Changing a nanobody against the copper chaperone PCu(A)C from Gallaecimonas

Target sequence: MKYSIGFLLLASLGLAAEPLAVDGPWVRLMPPGVNMTAAYMTLRNQGDSPLTIEAVRSPEASSVMLHGYRQDGDKVRMTHLDSLTLAPHQTQVLEPGALHLMVMGLSAPLAVDKPLTLTLYFSDGRTQDILARPRSSQ

Starting nanobody, numbered sequentially: QVKLEESGGGLVQAGGSLRLSCAASGRTISEYFFGWFRQTPGKERELVAAIDSDGDGTHYADSVKGRFTISRDNAKSTVYLQMNSLKPEDTAVYYCAAVSDDMDEYYWGPGTQVTVSS

Modelled complex:
Amino acid sequence: MKYSIGFLLLASLGLAAEPLAVDGPWVRLMPPGVNMTAAYMTLRNQGDSPLTIEAVRSPEASSVMLHGYRQDGDKVRMTHLDSLTLAPHQTQVLEPGALHLMVMGLSAPLAVDKPLTLTLYFSDGRTQDILARPRSSQ
Amino acid sequence: QVKLEESGGGLVQAGGSLRLSCAASGRTISEYFFGWFRQTPGKERELVAAIDSDGDGTHYADSVKGRFTISRDNAKSTVYLQMNSLKPEDTAVYYCAAVSDDMDEYYWGPGTQVTVSS
């Protein structure tokens, strides 16, 4: 018989939870001509394994840099971090005066009604998009 | 208040080098993030290079990567832009900017002209 039917079964799509829960993501509005800003949020690792963010990028900016603070003699200094690791069930706050994301080389001015996309890159190869809302308040 | 003044601009032939300086006065600069921006007539300023307050974190625009180096000397309250392998496309007014970590203080210098002849 000339009729063979190969059934192609589509595997069911499983929706995986995002690696991190992200609360209140926002980015500071800046005056015209200032094409750099800072982004803030709360990150929660809800899982049983550590998560390491090794890069952050945005399609609307030329670079994103993770900033923290360290003790340097008798002063506290802002410094870049190559990565950020959240232990299982850890909450990490990114806020003004503490850990934050520096966003540089914005391709267009920020606007209150247009969220900025930030993409987290994890050491295990996963990614996660975050929509940060532009605001003028802290 | 921080007051910024750029220097070191001028006319240079393509392939040449210039070193820009941004002198700061009024406050110590150790609490400030610095950026170099450039602007051609009729266009918006673009970020060229940036450096964090301790000098470890640097960023460069793709168009200048490998050719330009930003550095800072907090003891002299000065930020530098070393520009090598200059191209006619680098012709612009170069501005220094100081920005506080929380982005609520920012200061601009008046700018310095860089002209690269072919």

None of these binders has been made or assayed; their structures and binding effects are all predictions.

1. What happens with S53D and D54N in the binder's CDR2 loop? Prediction: The mutant is less likely to bind than the starting design, which remains the template. Binder Ser53 hydrogen-bonds to the backbone of target Met78, while binder Asp54 forms a salt bridge with target Arg70 and a hydrogen bond with target Thr79. Shifting the negative charge may upset these pairings, but the mutant cannot be placed reliably on the target.

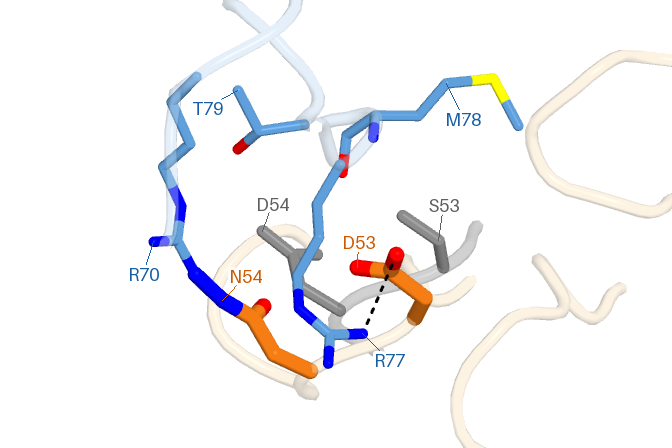
S53D and D54N near target Arg70, Met78 and Thr79, with old side chains in gray, new ones in orange and target residues in blue. Only one of the repeated predictions is pictured each time, with dashes for its possible hydrogen bonds; some don't hold up in repeat predictions, and the text doesn't count them.

2. What about D52R and D54G in the same loop? Prediction: The pair is predicted to be strongly deleterious and is dropped. Binder Asp52 hydrogen-bonds to the backbone of target His80. No dependable complex emerges, but removing two acids and adding arginine plausibly suits the surface near target Arg70 poorly.

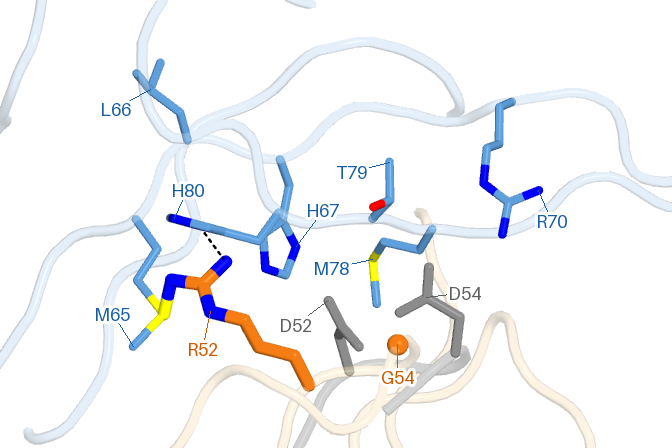
D52R and D54G with target His67, Arg70, Thr79 and His80.

3. How does Y106V in CDR3 fare? Prediction: This mutant is predicted to bind more tightly and becomes the template. Binder Tyr106 rests against target Pro31, whereas the smaller valine only grazes target Met30. Elsewhere, binder Phe33 gains contact with target Met65, and binder Met103 leaves target Arg28. These shifts do not clearly explain the gain.

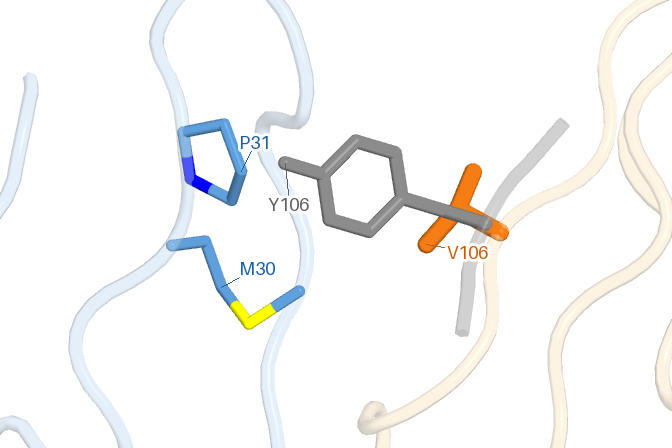
Y106V beside target Met30 and Pro31.

4. What follows from D52Q in CDR2 with D102I in CDR3? Prediction: Binding is expected to weaken, so the template stands. Binder Asp52 bonds to the target's His80 backbone, and binder Asp102 lies against target Pro96 while its backbone bonds to target Arg28. Losing two negative charges near basic target residues may hurt, although the mutant's contacts are uncertain.

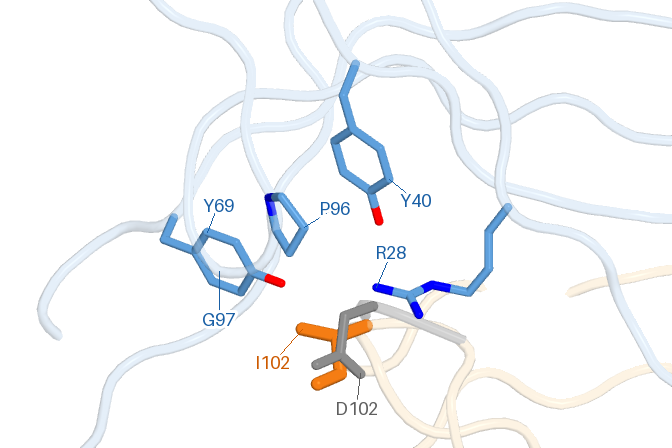
D102I with target Arg28, Tyr40, Tyr69 and Pro96.

5. What do F33D in CDR1 and D102E in CDR3 do? Prediction: By the model, this mutant is far less likely to bind, and it is discarded. Binder Phe33 sits among target Met36, Met65, His67, Met78, Met102 and Met104. Burying a charge in that largely nonpolar patch is probably costly, but with no reliable structure, lengthening binder Asp102 cannot be excluded as a cause.

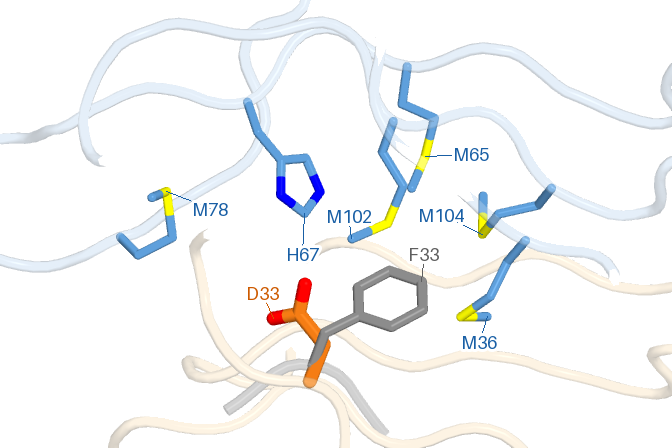
F33D among target Met36, Met65, His67, Met78, Met102 and Met104.

6. What is the effect of Y32H in CDR1 plus T58V in CDR2? Prediction: The pair is predicted to be neutral and is not kept. Binder Tyr32 brushes target Met78, and histidine there finds no lasting partner. At binder position 58, threonine and valine alike just reach target Met65. Both positions appear peripheral.

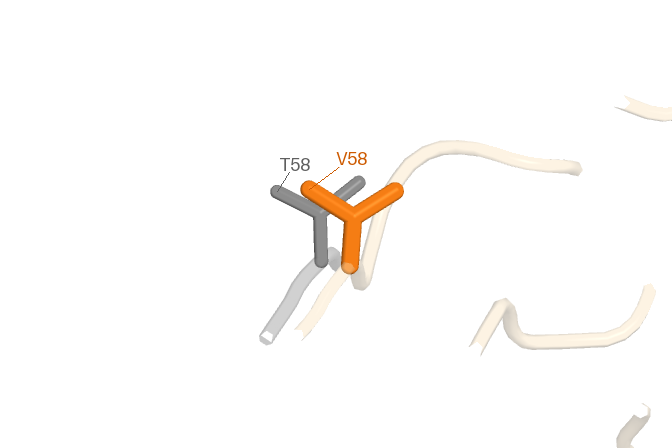
T58V, with no target residue near enough to be drawn.

7. What if CDR2 carries D56S? Prediction: Modelled binding is about the same, and the template is retained. Binder Asp56 skims target His80, while serine hydrogen-bonds to target Thr79 and the His80 backbone. Binder Phe33, however, loses target Met65, which may offset the new bonds.

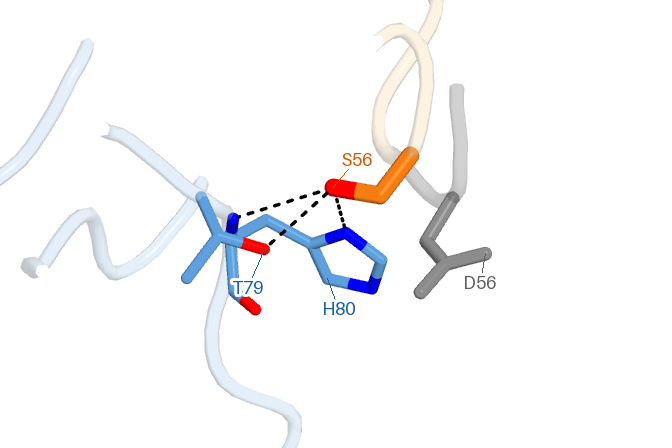
D56S beside target Thr79 and His80.

8. How do F33A in CDR1 and M103G in CDR3 affect binding? Prediction: The mutant is predicted to bind much more weakly and is set aside. Binder Phe33 covers much of the target's methionine patch, and binder Met103 nestles against target Met30, Met36, Thr37, Ala38 and Met102. Trimming both likely removes much of the hydrophobic packing, and no trustworthy complex results.

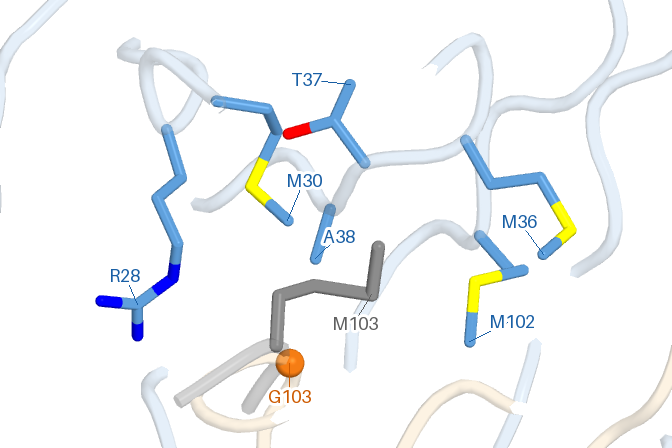
M103G with target Met30, Met36, Thr37, Ala38 and Met102.

9. What comes of D101E in CDR3? Prediction: The computed effect is neutral, so aspartate stays. Binder Asp101 hydrogen-bonds to target Tyr69 and His100. The longer glutamate bonds to target His67 instead and still touches target Met78, while binder Asp52 loses its bond to target His80. The polar contacts here seem able to rearrange at little cost.

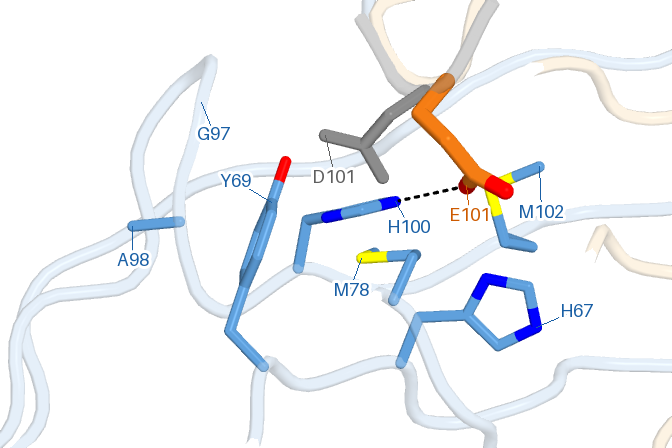
D101E near target His67, Tyr69, Met78 and His100.

10. What happens when CDR3 takes V99I and D104E? Prediction: The pair is predicted to be beneficial, and both changes enter the template. Binder Val99 scarcely reaches target Met36, but isoleucine packs against it. Likewise, binder Asp104 only brushes target Arg28, but glutamate forms a salt bridge. An extra carbon apparently closes each gap, though the two contributions cannot be separated.

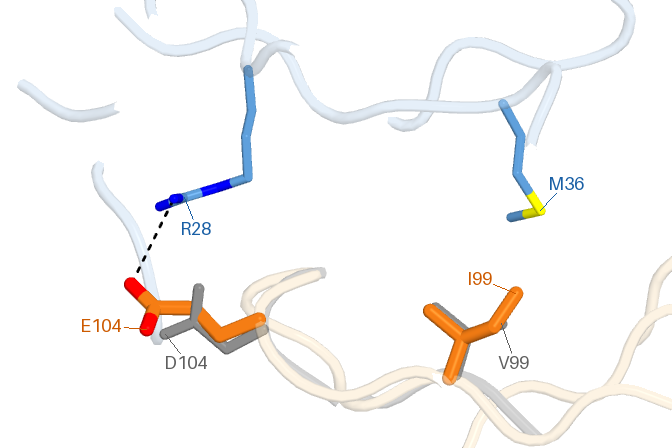
V99I and D104E with target Met36 and Arg28.

11. What about F33I in CDR1 with E105H in CDR3? Prediction: The mutant is about as likely to bind, by the model, and is not adopted. Binder Phe33 now contacts target His67 and Met102, whereas isoleucine meets target Met78 and Met102, keeping the site nonpolar. Neither residue at binder position 105 engages the target steadily. Binder Leu47 loses contact with target Asn35 and Met104, and binder His59 with target Ser62, at no apparent net cost.

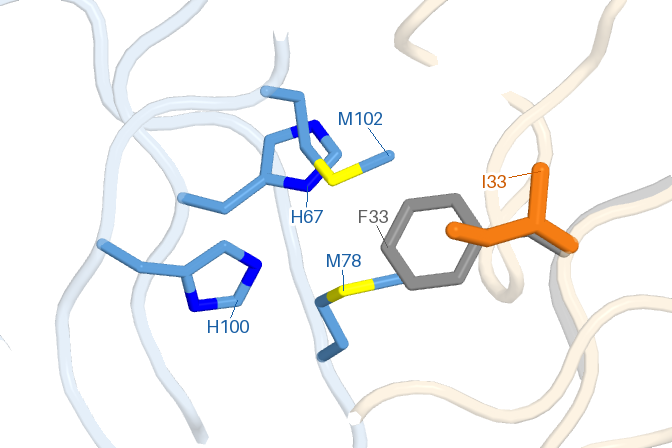
F33I among target His67, Met78, His100 and Met102.

12. How does H59D in CDR2 fare alongside E104P in CDR3? Prediction: Much weaker binding is expected, and the template is unchanged. Binder His59 hydrogen-bonds to target Ser63 and leans on target Ser62 and Met104, while binder Glu104 pairs with target Arg28. The mutant's placement is unresolved, but proline cannot form that salt bridge, and aspartate may be a poor neighbour for methionine.

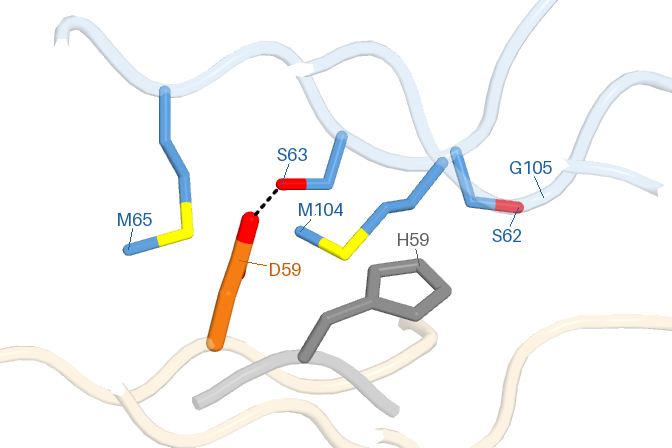
H59D near target Ser62, Ser63 and Met104.

13. What does D56S in CDR2 do in the present template? Prediction: It is again predicted to be neutral and is left out. Binder Asp56 lightly touches target Thr79 and His80. Serine adds a hydrogen bond to that threonine, but binder Asp52 loses its bond to the target's His80 backbone, possibly an even trade.

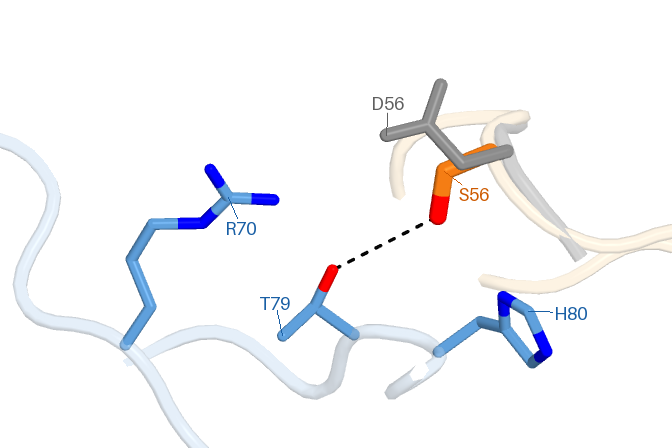
D56S with target Arg70, Thr79 and His80.

14. What results from F33I in CDR1 with M103F in CDR3? Prediction: The mutant is more likely to bind, by the model, and becomes the template. Binder Ile33 again exchanges target His67 for Met78. Binder Phe103 keeps the methionine's contacts with target Met30, Met36, Thr37 and Met102 and adds Ala38. Binder Ala50 now meets target Met36, and binder Asp52 hydrogen-bonds to target His67, although binder Asp101 loses its bond to target His100. The ring may fill this nonpolar site better, but M103F is never tried alone, so the gain belongs to the pair.

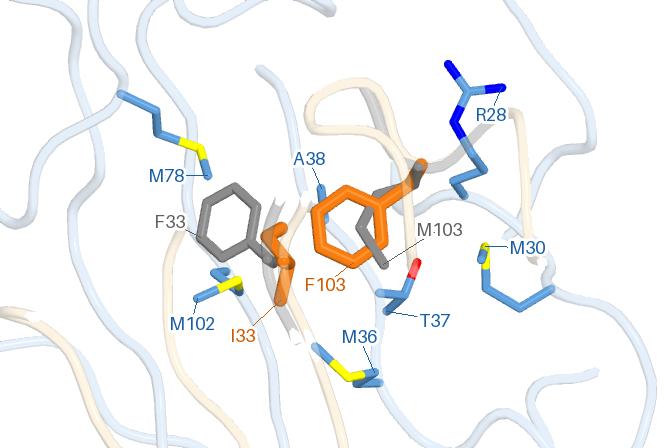
F33I and M103F with target Met30, Met36, Ala38, Met78 and Met102.

15. What does E104P in CDR3 do alone? Prediction: It is predicted to be strongly deleterious, so glutamate stays. Proline still touches target Arg28 but loses the salt bridge. Binder Ala50 moves from target Met36 to target Met104, and binder Asp52 parts from target His67. The missing charge probably matters, and proline's rigid backbone may also distort the loop.

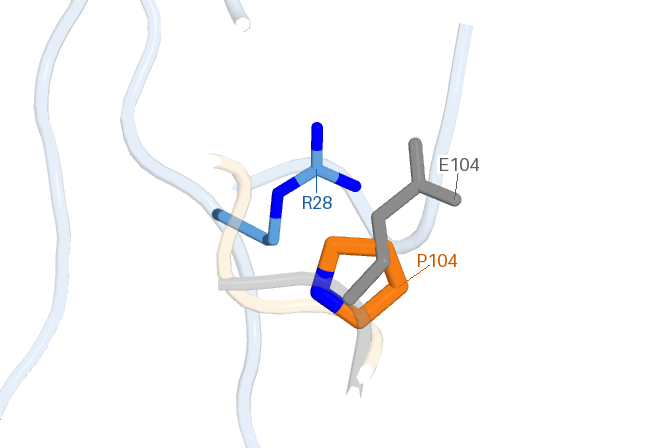
E104P beside target Arg28.

The best design overall is mutant 14, carrying F33I, V99I, M103F, D104E and Y106V. It is predicted to bind far more tightly than the starting nanobody, with moderate confidence in its modelled interface.

Final sequence: QVKLEESGGGLVQAGGSLRLSCAASGRTISEYIFGWFRQTPGKERELVAAIDSDGDGTHYADSVKGRFTISRDNAKSTVYLQMNSLKPEDTAVYYCAAISDDFEEVYWGPGTQVTVSS

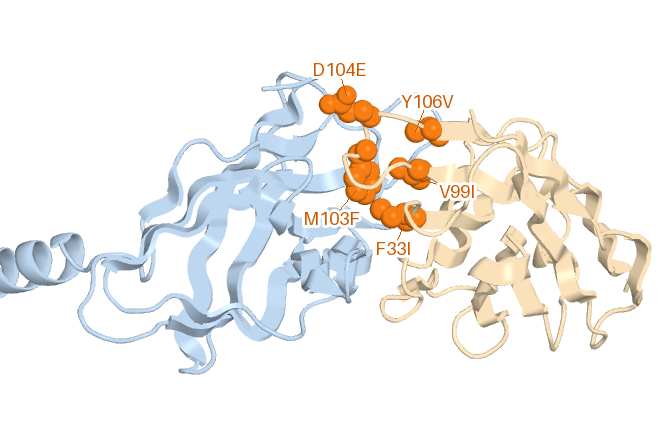
The whole final complex, with the target in pale blue, the binder in pale orange and side chains that differ from the start as orange spheres.

What does this target want from a binder? The predictions favor substantial nonpolar side chains against its methionine-rich face: binder Ile33 on target Met78 and Met102, binder Ile99 on target Met36, and binder Phe103 in the site around target Met30 and Ala38. In the binder's framework, Leu47 and Trp108 add packing against target Met36 and Val34. Bigger is not always favored, since valine is preferred to tyrosine at binder position 106.

Around that core, the predictions favor matched polar groups, most clearly binder Glu104 opposite target Arg28. Binder Asp52, Ser53, Asp54, His59 and Asp101 supply hydrogen bonds to target His67, the Met78 backbone, Thr79, Ser63 and Tyr69, respectively. Extra hydrogen bonds from binder position 56 bring no predicted gain.

The clearest change to avoid is proline at binder position 104. On the evidence of paired changes only, the predictions also disfavor a charged or tiny residue at binder position 33, glycine at 103, aspartate at 59, and removal of the acids at 52 and 54.